Client: A glutamate sticks out beside an oily stretch of helix on my target, small ribosomal subunit protein uS10 from Annandia.

The target sequence is: MNNLILRIIFKSFNFNLIYNEMIKIIEIVYLNGSNIRGPVCLPTKIEKFTLLTSPHTHKDSRDQYEIRTYKRFIDIIEPNEKIIESLMHIDLIAGVDINISVH

My starting minibinder, 82 residues long, is: SVMTVEEFFKREYEIGKKVALAFRAAFGDDEEEDGSEEAQEFVANLSDEQIQGVYFGAHYAKKNIGDPELLRAFRRVIRALN

A model of the two together, with the target as the first chain:
Amino acid sequence: MNNLILRIIFKSFNFNLIYNEMIKIIEIVYLNGSNIRGPVCLPTKIEKFTLLTSPHTHKDSRDQYEIRTYKRFIDIIEPNEKIIESLMHIDLIAGVDINISVH
Amino acid sequence: SVMTVEEFFKREYEIGKKVALAFRAAFGDDEEEDGSEEAQEFVANLSDEQIQGVYFGAHYAKKNIGDPELLRAFRRVIRALN
């Protein structure tokens, strides 16, 4: 039995954008009847920064900021040709990094 | 685990429903409270799985659950997240 799995990995600083791309793909799968694994929440990358507001006042030197990178993947289990064709025509949006691999 | 798309949405709906109802219980029916520091702290403490559940759960609720007030509760959380 052949077990083709198409893995789609999403990364973005903005979850609303990542959700919008994920829902497009999930709806394609829904219309064409394949099964999925995920979306799986992969560890969110958190990058923290400390900014100084004045070189002479250390109490304000504790201003901390962070940037979060959300990462998810979806596996499409044994996708049919219609799913693959639909994925090739999907419009990618700015702000979401999408990688597709075959397993 | 492997599932159908319908099973996925139902799972996400149950996760998101708990969040949406907790938000509504905490802040009442007055959407002006949604901009409060307390409401912002609520959504800042949501896990990645809870955020995902709210978004996909709202989609499921819109298409499959005929409860406009529940759908509004989901949308309030999404608005507070953005």

How do they meet?

Consultant: Every structure and binding effect here comes from computational prediction, with nothing measured. That glutamate is the target's Glu27, next to its nonpolar Ile23 and Ile26. The binder covers this area with its first and fourth helices, while its opening loop runs along a target strand.

Client: True or false: changing the binder's glutamate 6 to glutamine weakens binding.

Consultant: True, it is predicted to become far weaker. Glu6, in the first helix, only grazes the target's Tyr30, yet the variant has no reliable docking arrangement. So slight a contact doesn't explain so large a loss.

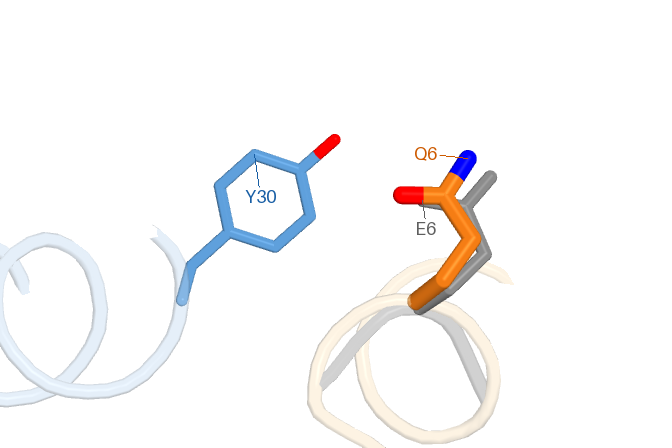
Glutamate 6 to glutamine near target Tyr30, with the old side chain in gray, the new in orange and target residues in blue. Only one of the repeated predictions is pictured each time, with dashes for its possible hydrogen bonds; the discussion ignores those that don't recur across predictions.

Client: Is valine 2 to glutamine harmful or helpful?

Consultant: Very harmful, going by the prediction. Val2, in the opening loop, rests against the target's Asn35 and Ile77. With glutamine the binder's placement becomes uncertain, perhaps because a longer, polar side chain covers that isoleucine poorly.

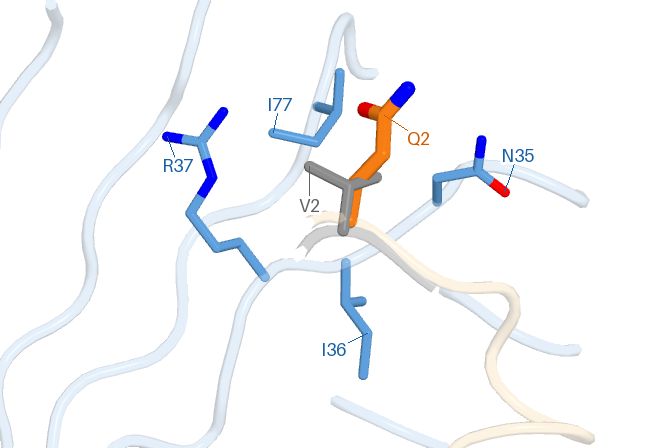
Valine 2 to glutamine beside target Asn35, Ile36, Arg37 and Ile77.

Client: Would phenylalanine 8 to asparagine, together with glutamine 52 to tryptophan, help or hurt?

Consultant: Hurt, and badly, as modelled. The first helix's Phe8 lies on target Ile26, Ile36 and Pro39, while the fourth helix's Gln52 hydrogen-bonds to that proline's backbone. The variant gives no convincing complex. Lost nonpolar contact or crowding by tryptophan could each be responsible.

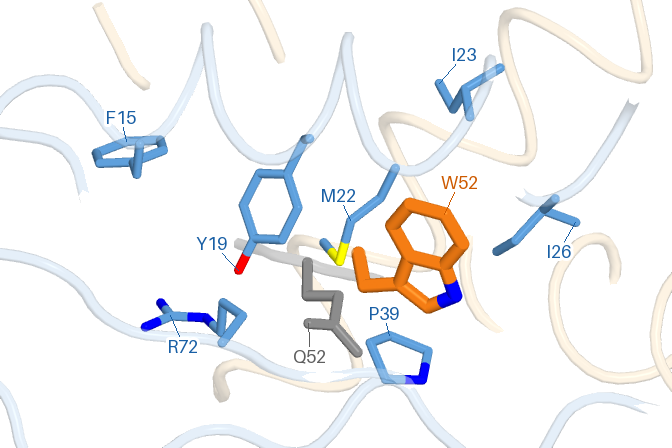
Glutamine 52 to tryptophan among target residues including Phe15, Tyr19 and Pro39.

Client: I'm worried phenylalanine 56 to tyrosine might wreck binding. Should I be?

Consultant: Yes, binding is predicted to worsen sharply. Phe56 reaches from the fourth helix into a pocket formed by the target's Tyr19, Met22, Ile23, Ile26 and Pro39. Tyrosine leaves no dependable fit, which suggests the pocket lacks either room or a partner for a hydroxyl.

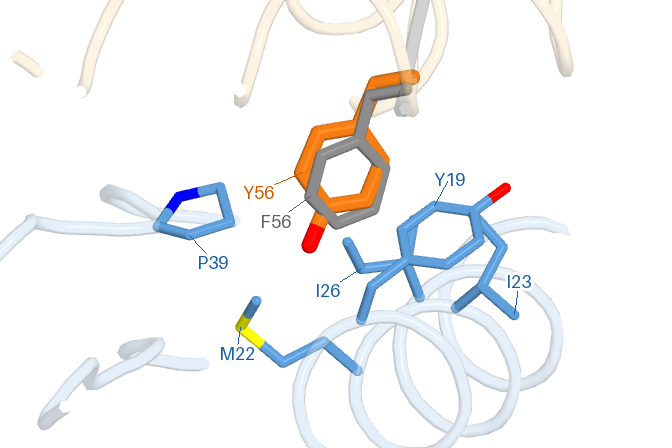
Phenylalanine 56 to tyrosine amid target Tyr19, Met22, Ile23, Ile26 and Pro39.

Client: Where does the phenylalanine 8 to tyrosine variant stand relative to the running best?

Consultant: Far behind in predicted binding, with no settled position on the target. The added hydroxyl would lie near the target's Ile26, Ile36 and Pro39, where it probably gives up water without gaining a good hydrogen bond.

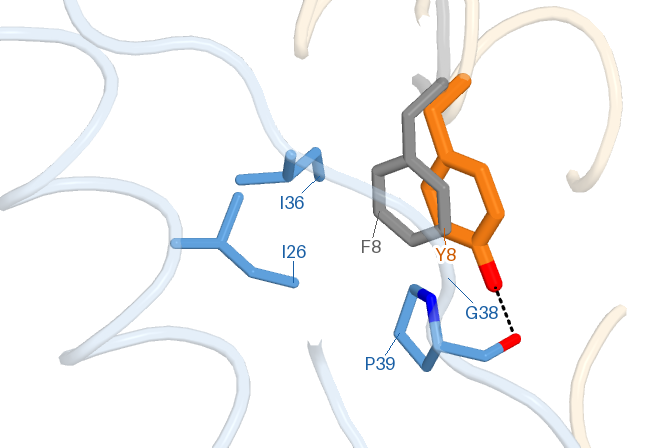
Phenylalanine 8 to tyrosine beside target Ile26, Ile36, Gly38 and Pro39.

Client: Is binding better after tyrosine 55 to isoleucine plus phenylalanine 56 to alanine, or not?

Consultant: It's computed to be much worse. Tyr55, in the fourth helix, lies against target Phe15, Asn16 and Tyr19 and hydrogen-bonds to the asparagine. With both rings gone, no credible complex emerges. The smaller side chains likely leave gaps, though their effects can't be separated.

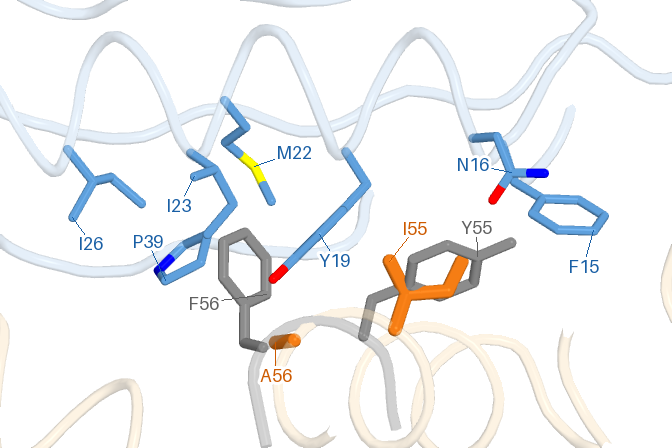
Tyrosine 55 to isoleucine and phenylalanine 56 to alanine, with target residues including Phe15, Tyr19 and Ile26.

Client: True or false: phenylalanine 9 to tyrosine makes this a weaker binder.

Consultant: False, it is predicted to become far stronger, and it replaces the starting design as the running best. Phe9, in the first helix, touches target Ile23 and Ile26. Tyr9 keeps the Ile26 contact and hydrogen-bonds to the target's Glu27, so this hydroxyl plausibly pays off because it has a partner. The binder's Glu6 also gains a hydrogen bond to target Tyr30.

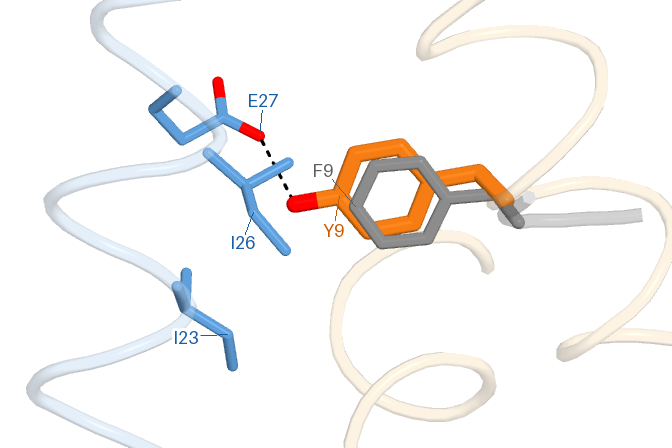
Phenylalanine 9 to tyrosine beside target Ile23, Ile26 and Glu27.

Client: On that background, is methionine 3 to phenylalanine with isoleucine 51 to valine harmful or helpful?

Consultant: Harmful, the prediction says. Loop position 3 keeps its backbone hydrogen bond to target Ile36, and position 51, in the fourth helix, still meets target Phe15. Valine may cover that ring less fully, but the unchanged contacts don't identify a cause.

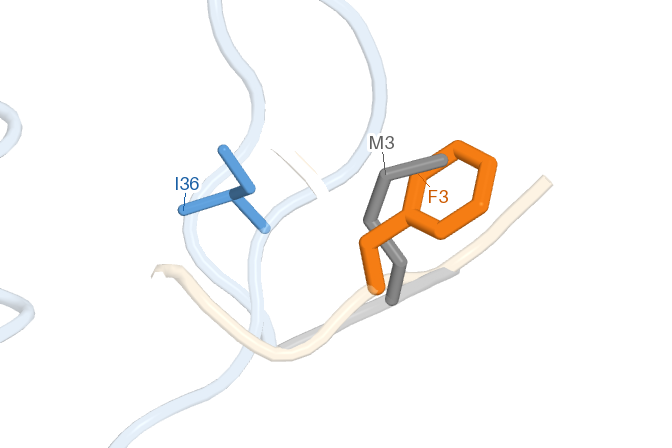
Methionine 3 to phenylalanine next to target Ile36.

Client: Would isoleucine 51 to methionine and leucine 81 to isoleucine help or hurt?

Consultant: Neither, really: expected binding is about the same, and the pair isn't kept. Met51 leans on the target's Phe15 as isoleucine does, and position 81, in the fifth helix, only skims that ring either way. Both substitutions preserve nonpolar character, which may be why they are tolerated.

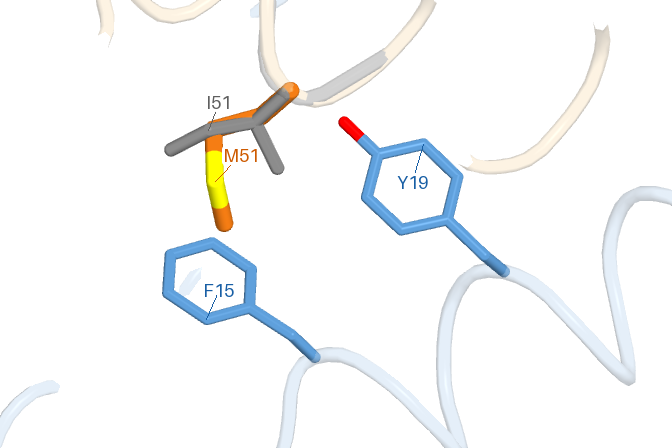
Isoleucine 51 to methionine near target Phe15 and Tyr19.

Client: Should I worry that tyrosine 9 to aspartate might wreck binding?

Consultant: Yes, a steep decline is predicted, and the binder loses its well-defined placement. Aspartate is probably too short to replace the ring on target Ile26, and it brings a negative charge toward target Glu27, where tyrosine donates a hydrogen bond.

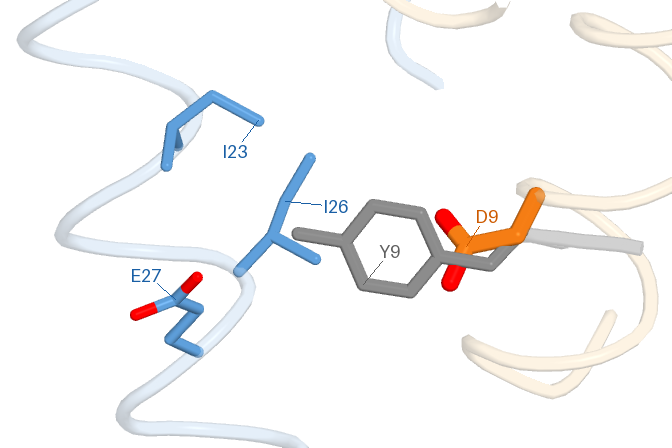
Tyrosine 9 to aspartate beside target Ile23, Ile26 and Glu27.

Client: Where does phenylalanine 56 to glutamate stand against the running best?

Consultant: A long way behind, as computed, with no trustworthy bound structure. It removes the ring from the pocket around target Met22 and Ile26 and offers a charge instead, which is likely costly to bury.

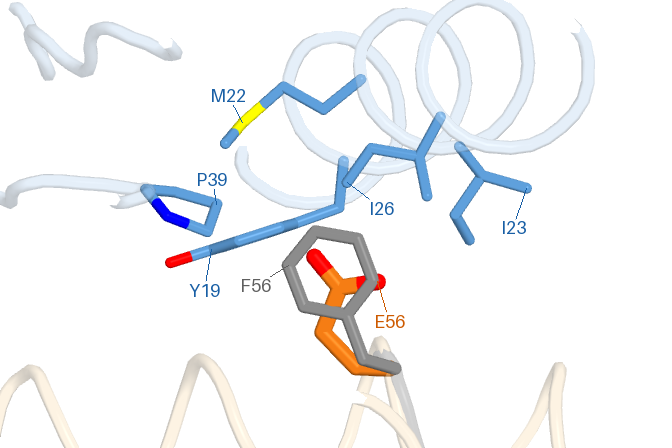
Phenylalanine 56 to glutamate, overlaid on the earlier design's pose, with target Tyr19, Met22, Ile23, Ile26 and Pro39.

Client: Is binding better after arginine 11 to phenylalanine, or not?

Consultant: No better; it's predicted to be essentially unchanged, so arginine stays. Arg11, in the first helix, just brushes the target's Gly38, and phenylalanine finds no lasting contact. A nonpolar ring presumably adds little without a surface to cover.

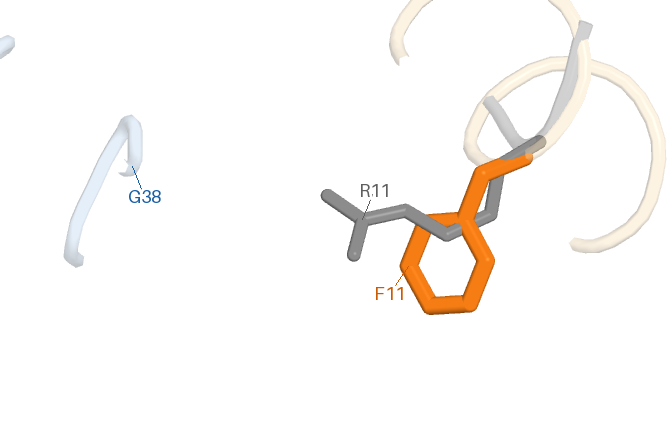
Arginine 11 to phenylalanine near target Gly38.

Client: True or false: valine 5 to glutamate weakens binding.

Consultant: True, and the predicted loss is large. Val5, in the first helix, nestles among target Ile26, Val29 and Tyr30. The variant can't be placed with confidence, probably because a long, charged side chain suits that greasy niche poorly.

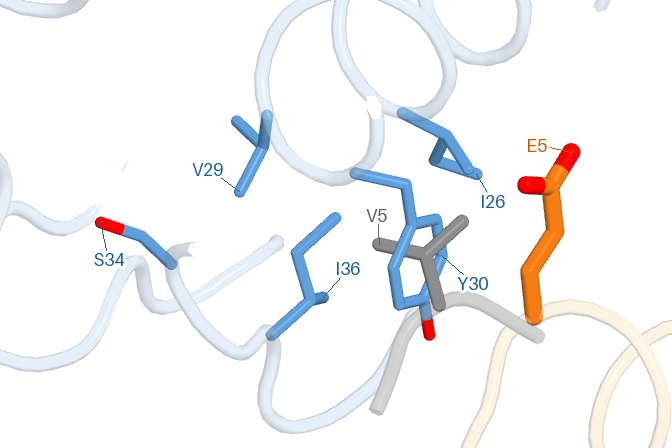
Valine 5 to glutamate among target residues including Ile26, Val29 and Tyr30.

Client: Is phenylalanine 8 to isoleucine with glycine 66 to leucine harmful or helpful?

Consultant: Helpful, according to the prediction, and both join Tyr9 in the running best. Ile8 gives up the target's Ile26 but stays on Ile36 and Pro39. The binder's Arg11 gains a hydrogen bond to the backbone of target Gly38, and its Gln52 now presses against target Pro39 and Cys41. The smaller side chain may let the surfaces settle closer. Loop position 66 has no steady contact before or after, but it could affect the binder's shape, so neither substitution gets sole credit.

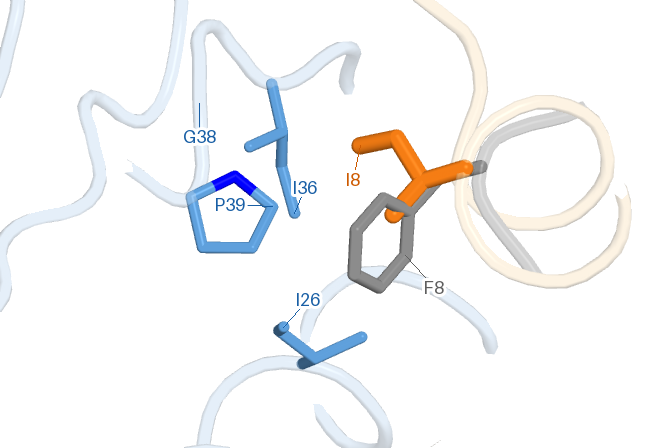
Phenylalanine 8 to isoleucine beside target Ile26, Ile36, Gly38 and Pro39.

Client: Would tyrosine 9 to phenylalanine plus histidine 59 to tyrosine help or hurt?

Consultant: Hurt, by a wide predicted margin. Phe9 still touches target Ile26 but cannot hydrogen-bond to Glu27, and the binder's Lys63 loses its salt bridge to that glutamate. In the fourth helix, Tyr59 preserves histidine's contacts with target Ile23 and Glu27, hydrogen bond included. A looser hold on the glutamate fits the earlier gain from Tyr9, although Tyr59 may contribute.

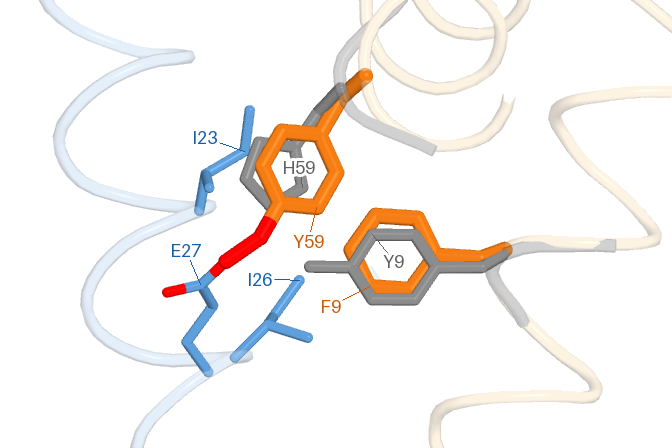
Histidine 59 to tyrosine and tyrosine 9 to phenylalanine around target Ile23, Ile26 and Glu27.

Client: I'm worried about binding after glutamate 6 to arginine. Should I be?

Consultant: Yes, it is expected to get much worse. Glu6 hydrogen-bonds to target Tyr30, whereas arginine holds no stable contact. The binder's Ile8 also slips off target Pro39, and its His59 lies less snugly on Glu27, though its Glu49 picks up target Cys41. Since glutamine also fares badly here, the negative charge may matter.

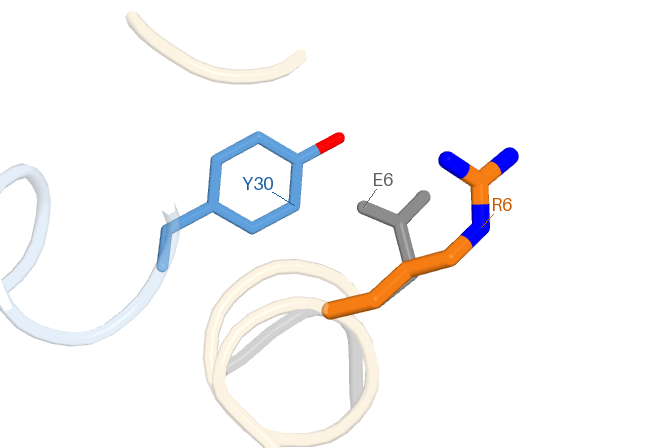
Glutamate 6 to arginine near target Tyr30.

Client: Where does the tyrosine 55 to arginine variant stand relative to the running best?

Consultant: Far behind it in modelled binding, with no clear docking position. Arginine can donate hydrogen bonds, but it probably can't reproduce the way tyrosine fits against target Phe15 and Tyr19 while bonding to Asn16.

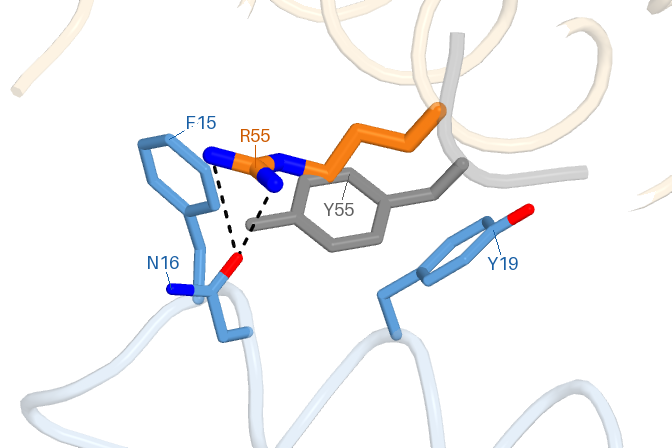
Tyrosine 55 to arginine beside target Phe15, Asn16 and Tyr19.

Client: Is binding better after glutamine 52 to histidine with histidine 59 to tyrosine, or not?

Consultant: No, it's predicted to be far worse. In the running best, Gln52 hydrogen-bonds to target Tyr19 and the Pro39 backbone, and His59 to target Glu27. The variant's bound arrangement is unresolved. Histidine may lack glutamine's flexible reach, but neither substitution appears alone, so the cause stays open.

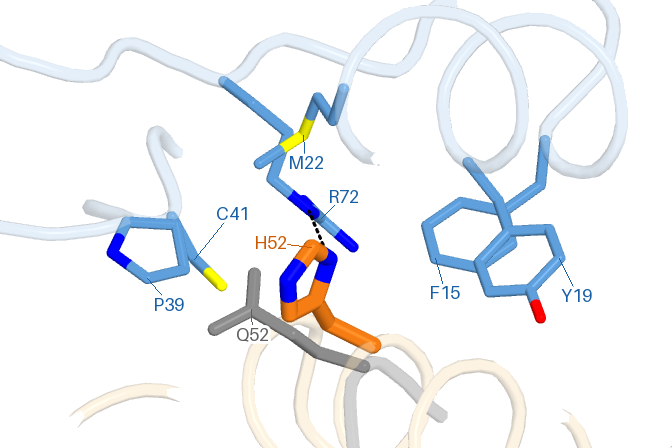
Glutamine 52 to histidine among target residues including Tyr19, Pro39 and Cys41.

Client: True or false: asparagine 82 to glutamine makes a weaker binder.

Consultant: False; predicted binding barely shifts, and asparagine stays. At the binder's tail, either amide hydrogen-bonds to target Asn16, which may explain the tie. Glutamine adds some close contact there, while the binder's His59 loses some with target Glu27.

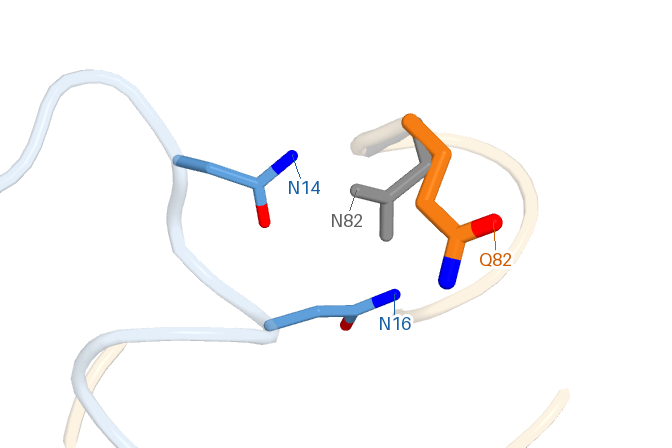
Asparagine 82 to glutamine near target Asn14 and Asn16.

Client: Which design comes out best overall?

Consultant: The one carrying phenylalanine 8 to isoleucine, phenylalanine 9 to tyrosine and glycine 66 to leucine. It is predicted to bind far better than the start, with a confidently modelled interface.

Its sequence is: SVMTVEEIYKREYEIGKKVALAFRAAFGDDEEEDGSEEAQEFVANLSDEQIQGVYFGAHYAKKNILDPELLRAFRRVIRALN

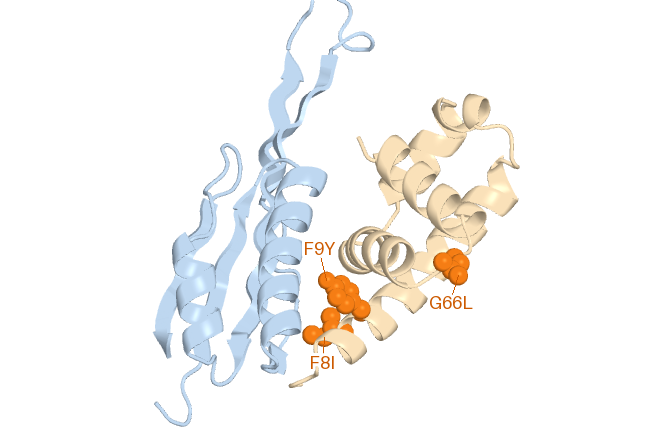
The whole final complex, with the target in pale blue, the binder in pale orange and side chains that differ from the start as orange spheres.

Client: So what does this target want from a binder?

Consultant: The predictions favor a nonpolar center. On the binder, that means phenylalanine at 56 in the pocket, valine at 5 against the target's helix, valine at 2 on its strands, and a hydrophobic side chain such as isoleucine at 8. Alongside, the backbone at position 3 pairs with target Ile36.

Around that center, they favor polar groups with specific partners. The binder's Tyr9, His59 and Lys63 converge on target Glu27, its Glu6 meets target Tyr30, and its Tyr55 combines aromatic contact with a bond to target Asn16. Its Gln52 reaches target Tyr19 and Pro39, and its Asp48, never varied, forms a salt bridge with target Arg72.

Binder positions 11, 51, 81 and 82 appear to allow some change, though with no predicted gain. The things to avoid are a charge at 5 or 56, a hydroxyl at 8 or 56, and the loss of glutamate at 6 or tyrosine at 9 or 55.